The binder covered a helical face of an archaeal HEPN domain-containing protein. This surface ran from a cluster of glutamine and asparagine side chains, across a hydrophobic patch rich in isoleucine, to a stretch of lysines and threonines near the C-terminus, with a small acidic patch to one side. All structures and changes in binding described here were computed, and none was measured experimentally.

Target sequence: MNRYNDWLMQAGEDIKAAITSMQNGHYEWACFQSQQSAEKSLKALLLVQNIEAWGHGLVHLLQKWRELNEEKKEENQEIDNTEHQDLVEKCQELDRHYIQPRNPNEFASGYPAEYYNQKTANTCIIYAKIINSFVKKEVTKISTSE

Starting design, a 93-residue minibinder: DEDEDEDEDEDEDDEDEDEDDTAAALNILEEAEDDAVEYIELTQKSGLDDADKKEYKDYKKKKFKDLLKAFAGFPASLYDEMKNSLKRIYGIN

The binder's first helix lay along this face. Its T22 and L26 met the isoleucine patch, its E33 paired with target K129 and K136, and its V37, I40 and Q44 followed the target's last helix toward the chain end. From the binder's third helix, L78 rested on target I126, while E81 and R88 reached the charged residues around target D86.

## Variant 1: position 44

Changing Q to N at position 44 improved predicted binding. The glutamine had hydrogen-bonded to target T144 and the backbone of S145. Asparagine kept the bond to T144, moved its backbone bond to target K141, and settled against T144 and S145. The same amide on a shorter arm probably fitted better where the helices ran close together. This variant became the current lead.

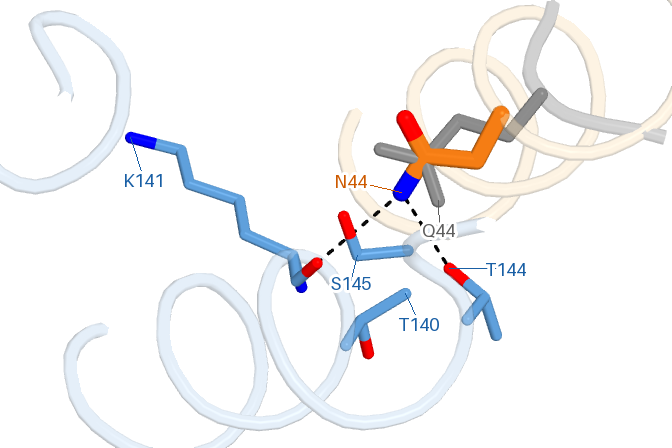
Q to N at position 44, with the old side chain in gray, the new one in orange, and target T140, K141, T144 and S145 in blue. Each close-up shows one of several predicted models, with close polar atoms joined by dashes; only those that persist from model to model count as bonds in the text.

## Variant 2: positions 15, 33 and 41

Together, E to D at position 15, E to D at position 33 and E to T at position 41 improved predicted binding. D33 preserved the salt bridges to target K129 and K136 and the hydrogen bond to S133. Position 15 lost a backbone hydrogen bond to target Q118, and T41 only grazed target T140, where the glutamate had packed. In the third helix, I89 gained contact with target S133, while E81 and S85 lost some packing. These contacts did not clearly explain the gain. All three changes were carried forward.

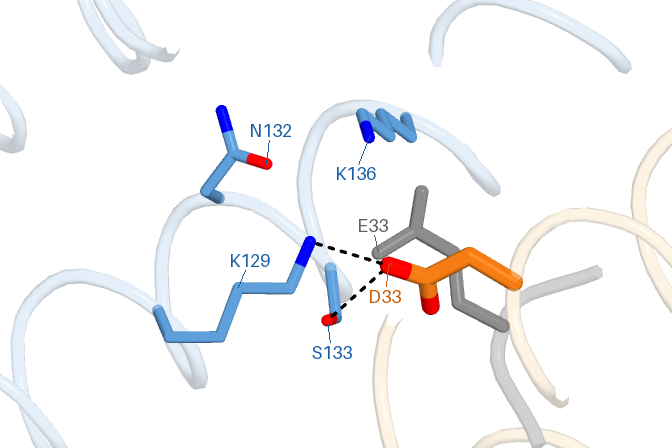
E to D at position 33, beside target K129, S133 and K136.

## Variant 3: position 89

With I to L at position 89, predicted binding was sharply reduced. The isoleucine had leaned on target S133, and its backbone had hydrogen-bonded to target K137. The variant could not be placed reliably on the target. Since the two side chains are equal in size and similarly hydrophobic, the location of the branch probably mattered.

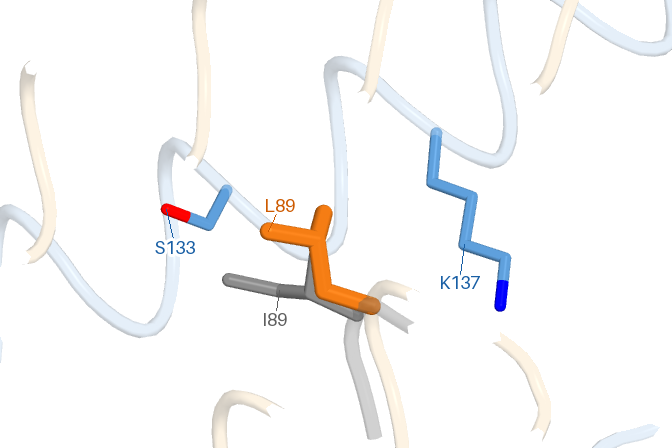
I to L at position 89, overlaid on the current lead's pose near target S133 and K137.

## Variant 4: positions 19 and 44

Pairing E to R at position 19 with N to T at position 44 greatly reduced predicted binding, and no dependable complex emerged. E19 had touched target Q23, while N44 had hydrogen-bonded to target K141 and T144. Threonine may have lacked the reach of the amide, or arginine may have been too long for its site; the pair could not be separated.

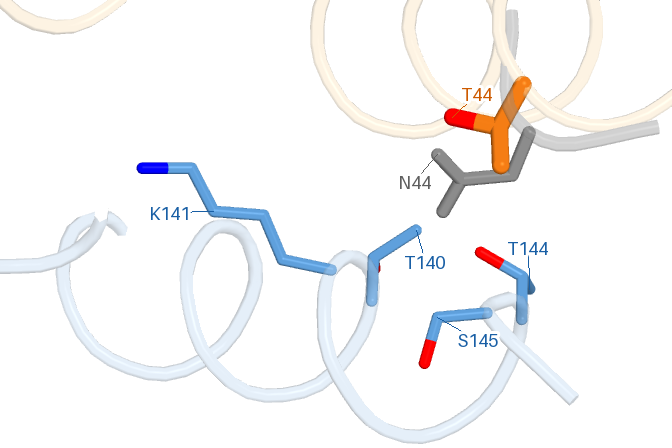
N to T at position 44, overlaid on the current lead's pose with target K141, T144 and S145.

## Variant 5: position 45

Predicted binding was strongly reduced by K to W at position 45. The lysine had no lasting contact with the target, yet the variant had no convincing bound arrangement. The contacts did not account for this result, which showed that a position at the edge of an interface is not always free to vary.

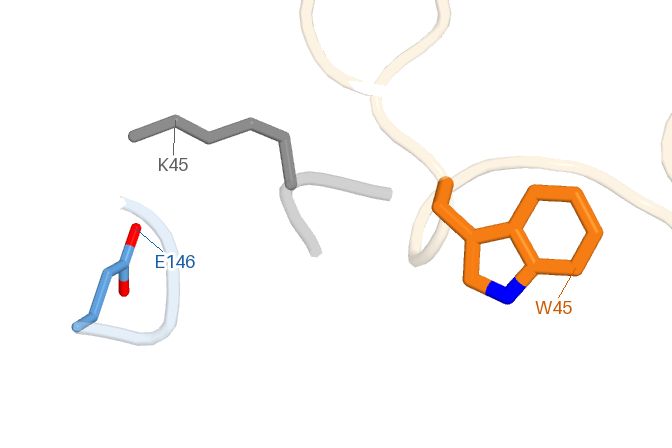
K to W at position 45, superimposed on the current lead's pose near target E146.

## Variant 6: positions 19, 40 and 81

The combination of E to K at position 19, I to V at position 40 and E to S at position 81 reduced predicted binding severely, leaving the binder's placement uncertain. In the current lead, E19 touched target Q23, I40 nestled among target K137, T140 and K141, and E81 formed a salt bridge with target K90. The variant reversed a charge, trimmed a packing side chain and removed a salt-bridge partner, any of which could have contributed.

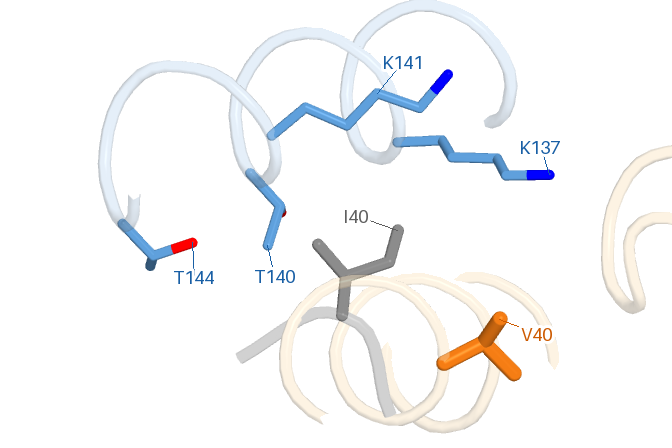
I to V at position 40, overlaid on the current lead's pose among target K137, T140 and K141.

## Variant 7: positions 33, 40 and 44

After D to Y at position 33, I to N at position 40 and N to K at position 44, predicted binding was much reduced. No trustworthy pose remained. Tyrosine removed the negative charge between target K129 and K136, asparagine put a polar group at a packing site, and lysine brought positive charge near target K141. Each was a plausible mismatch, though their shares were unknown.

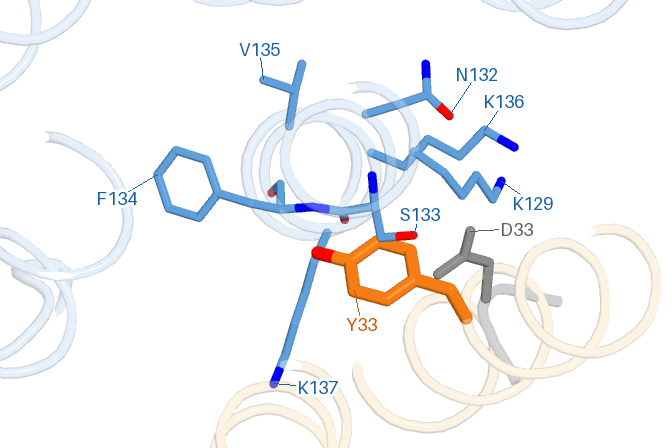
D to Y at position 33, placed on the current lead's pose beside target K129, S133 and K136.

## Variant 8: position 40

On its own, I to V at position 40 greatly reduced predicted binding, with no reliable docking. The isoleucine had packed against target K137, T140 and K141. Lysines offer hydrocarbon stems as well as charged tips, and valine, one carbon smaller, probably could not fill the space between them. This change would have been enough to explain variant 6, although the other changes there were not thereby cleared.

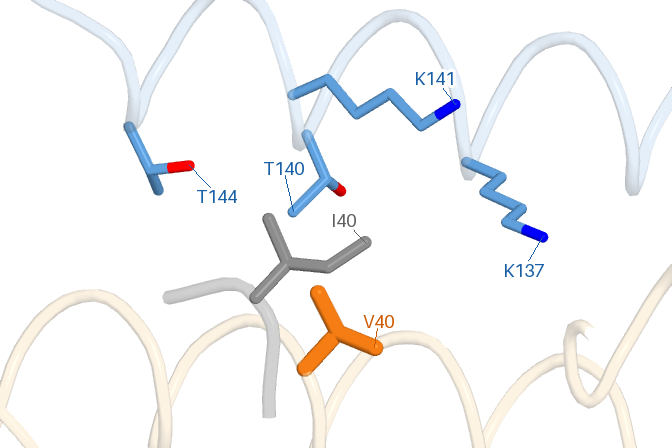
I to V at position 40, with target K137, T140, K141 and T144.

## Variant 9: positions 15, 78 and 89

Combining D to N at position 15, L to Y at position 78 and I to V at position 89 reduced predicted binding. Position 15 made no stable contact in either form. Y78 lay on target T123, whereas leucine had covered I126. V89 barely reached target K137, losing both the backbone hydrogen bond there and the packing on S133. New contacts from binder A36 to target K137 and binder M82 to target I126 apparently did not compensate. Variant 2 remained the current lead.

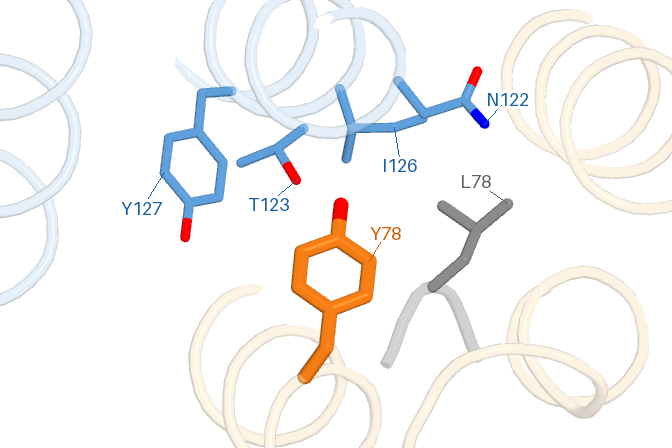
L to Y at position 78 near target T123 and I126, with the old binder overlaid on the new pose.

## Variant 10: position 26

A change of L to Y at position 26 left predicted binding heavily reduced. The leucine had sat against target I19, I125 and K129, at the hydrophobic center of the site. With tyrosine, the binder had no well-defined position. A large, rigid ring with a polar tip was probably hard to accommodate among these side chains.

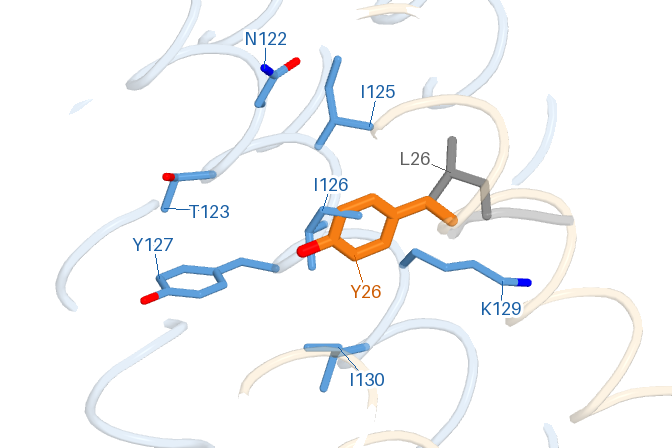
L to Y at position 26, overlaid on the current lead's pose near target I125, I126 and K129.

## Variant 11: positions 26, 78 and 81

Predicted binding was steeply reduced by L to P at position 26, L to F at position 78 and E to Q at position 81. No credible complex was obtained. Proline lacks a backbone amide hydrogen and may have distorted the first helix where it crossed target I19 and I125. The added bulk near target I126 and the lost charge opposite target K90 could also have played a part.

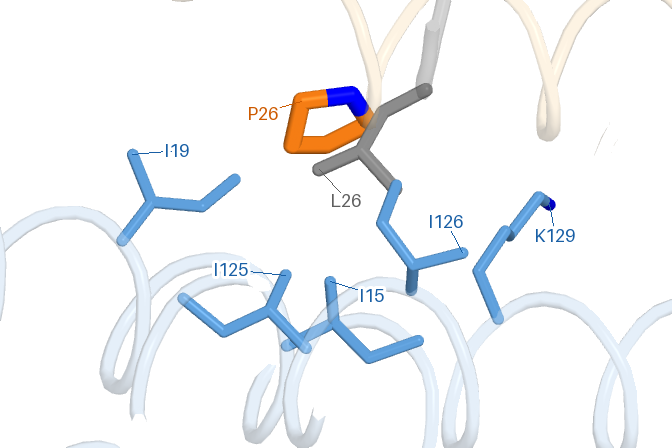
L to P at position 26, superimposed on the current lead's pose with target I19, I125 and K129.

## Variant 12: positions 19 and 52

With E to N at position 19 and D to E at position 52, predicted binding was greatly improved. Where E19 had merely touched target Q23, N19 hydrogen-bonded to target Q118 and N122 and packed against M22 and Q118. An amide can both donate and accept hydrogen bonds, which suits a patch of other amides. Binder T41 also came to rest on target T144. Position 52, in the second helix, had no persistent target contact before or after, so N19 was the likelier cause, though it was not tested alone. Both changes entered the current lead.

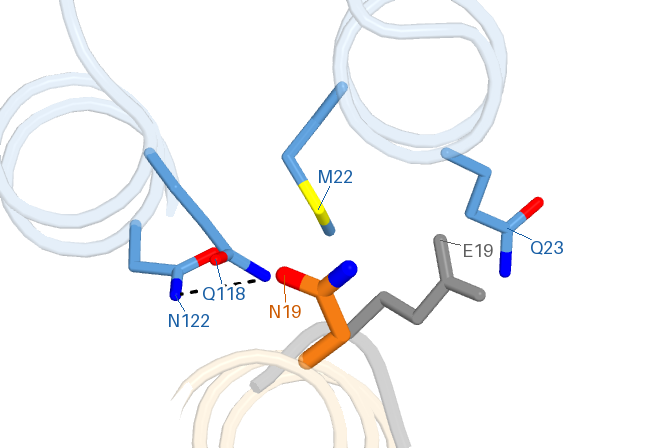
E to N at position 19, with target M22, Q23, Q118 and N122.

## Variant 13: position 81

Changing E to V at position 81 reduced predicted binding. The glutamate had a mixed environment: it formed a salt bridge with target K90 and lay against I130, but was also close to the like-charged D86. Valine packed on target Y127 instead. Elsewhere, binder S85 gained contact with target I130, and binder N19 lost its packing on Q118. The salt bridge seemed to be worth more than relief from the repulsion, and E81 was retained.

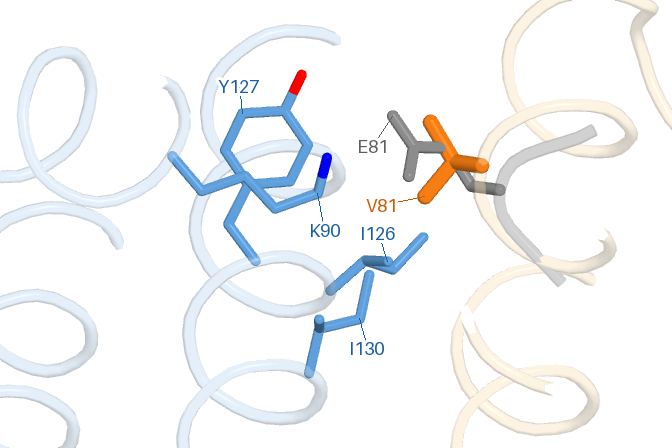
E to V at position 81, near target K90, Y127 and I130.

## Variant 14: positions 37 and 88

Together, V to Y at position 37 and R to Y at position 88 sharply reduced predicted binding. Position 37 moved from target T140 to K136. Y88 kept the backbone hydrogen bond to target K137, packed on E83, F134 and K137, and hydrogen-bonded to E138, but the salt bridge to D86 was gone. The whole binder shifted, gaining hydrogen bonds to target Y27 and Q23 while losing those from binder D15 to Q118 and binder T22 to N122. The rings may have made their new contacts at the expense of the overall fit.

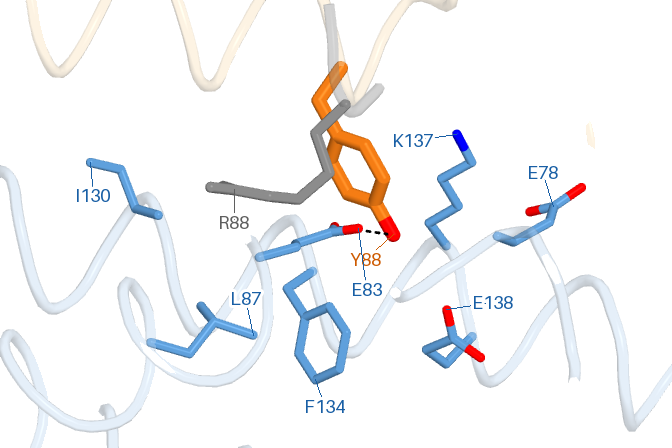
R to Y at position 88, among target E83, F134, K137 and E138.

## Variant 15: positions 15, 18 and 26

A variant with D to Q at position 15, D to M at position 18 and L to D at position 26 had greatly reduced predicted binding and no settled pose. In the current lead, D15 contacted target Q118, and D18 only brushed N122. The strongest suspect was D26, since burying a carboxylate against target I19 and I125 would be costly even with K129 nearby, but its effect was not isolated.

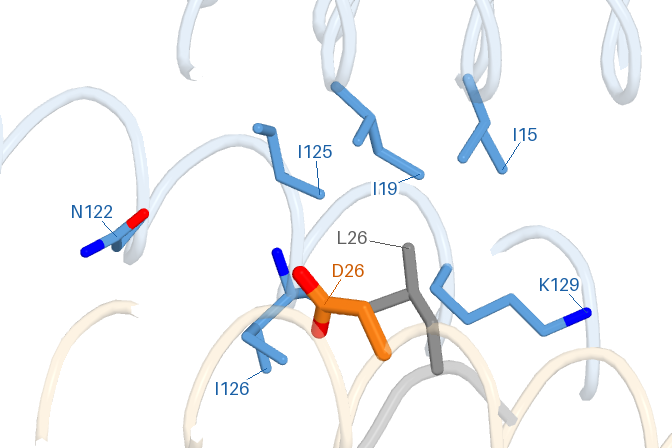
L to D at position 26, overlaid on the current lead's pose beside target I19, I125 and K129.

## Variant 16: positions 26, 30 and 81

Predicted binding was severely reduced by L to Y at position 26, E to W at position 30 and E to V at position 81. The binder could not be positioned with confidence. Y26 and V81 had each been unfavorable alone, and tryptophan additionally removed the acid that had paired with target K129 and K136. The result therefore said little about position 30 itself.

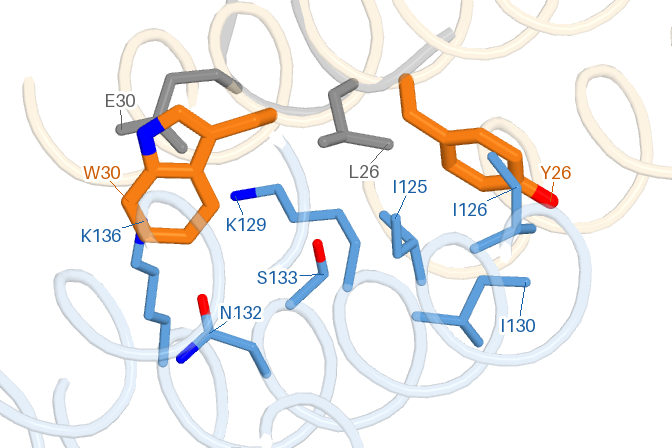
L to Y at position 26 and E to W at position 30, placed on the current lead's pose near target I125, K129 and K136.

## Variant 17: positions 15, 26 and 93

The combination of D to E at position 15, L to V at position 26 and N to Q at position 93 improved predicted binding. E15 kept the same contacts with target Q118, and position 93, in a loop, remained off the interface. V26 still met target I19 and K129 but no longer reached I125. Meanwhile, binder T22 gained packing on target M22 and N122, and binder E30 on K129. A smaller hydrophobic side chain may have let the helix sit closer, although no single change could be credited. All three were carried forward.

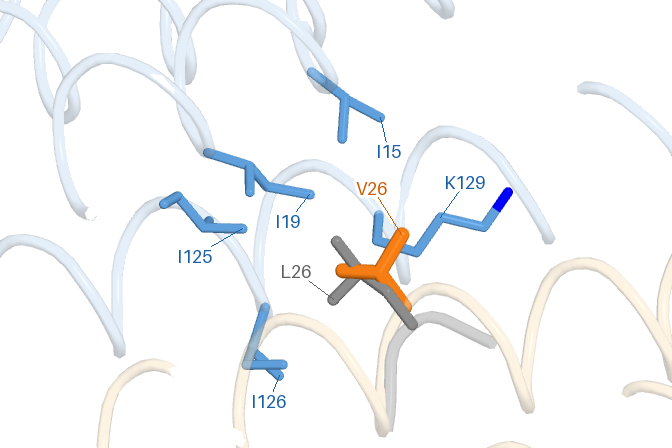
L to V at position 26, with target I19, I125 and K129.

## Variant 18: positions 30, 40 and 44

Combining E to R at position 30, I to V at position 40 and N to D at position 44 strongly reduced predicted binding, and the pose became unreliable. V40 had already been damaging alone and may have sufficed here. Arginine also placed a positive charge beside target K129, while aspartate removed the amide's hydrogen-bond donor near target T144.

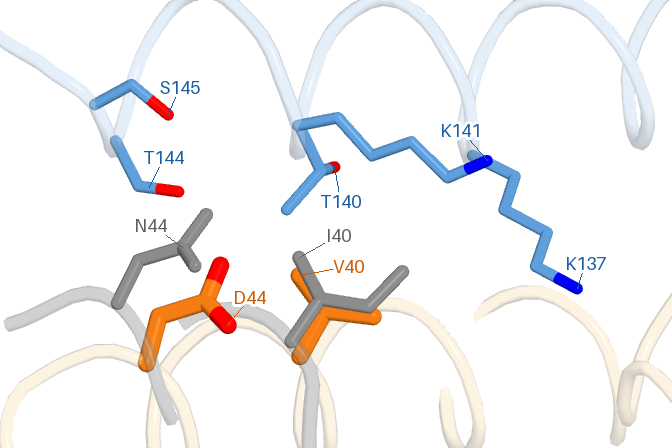
I to V at position 40 and N to D at position 44, overlaid on the current lead's pose with target K137, T140, K141 and T144.

## Variant 19: position 26

With V to Q at position 26, predicted binding was much reduced. Valine had rested on target I19 and K129, whereas the glutamine variant found no convincing placement. A polar amide probably had too few partners on this hydrophobic patch to repay the loss of its surrounding water.

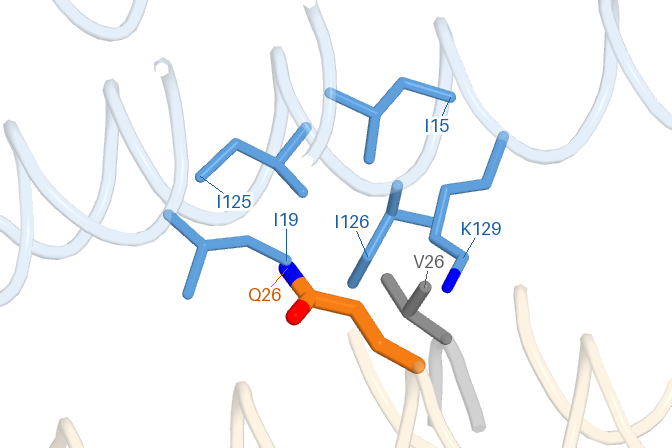
V to Q at position 26, near target I19, I125 and K129.

## The final design

Variant 17 was the best overall, with predicted binding greatly improved over the start. It differed from the starting binder by N19, V26, D33, T41, N44, E52 and Q93, position 15 having returned to glutamate.

Final sequence: DEDEDEDEDEDEDDEDEDNDDTAAAVNILEEADDDAVEYITLTNKSGLDDAEKKEYKDYKKKKFKDLLKAFAGFPASLYDEMKNSLKRIYGIQ

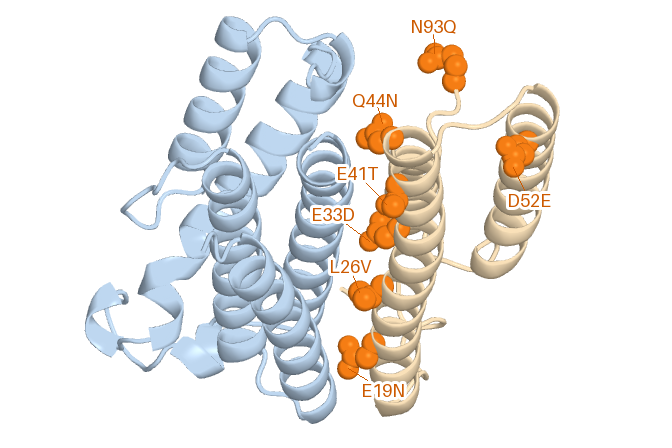
The final complex, with the target in pale blue, the binder in pale orange, and side chains that differ from the start as orange spheres.

Along the binder's first helix, the predictions favored short amides at both ends of the interface: N19 near target Q118 and N122, and N44 against target T144. Between them, they favored a compact aliphatic residue, valine or leucine, at position 26, and isoleucine at position 40 among target K137, T140 and K141. Every lead also had T22 by target N122 and an acid at position 33 between target K129 and K136, though neither was tested alone. In the third helix, the predictions favored E81 opposite target K90 and isoleucine at position 89, with weaker evidence for L78 on target I126 and R88 at target D86.

The clearest changes to avoid, each predicted to be unfavorable alone, were tyrosine or glutamine at position 26, valine at 40 or 81, tryptophan at 45 and leucine at 89. Every variant that added an aromatic ring or a positive charge also fared worse, although most carried other changes. Overall, the predictions favored modest, closely fitting side chains, with amides facing the target's polar patches, aliphatic groups on its isoleucines and lysine stems, and acids near its lysine tips.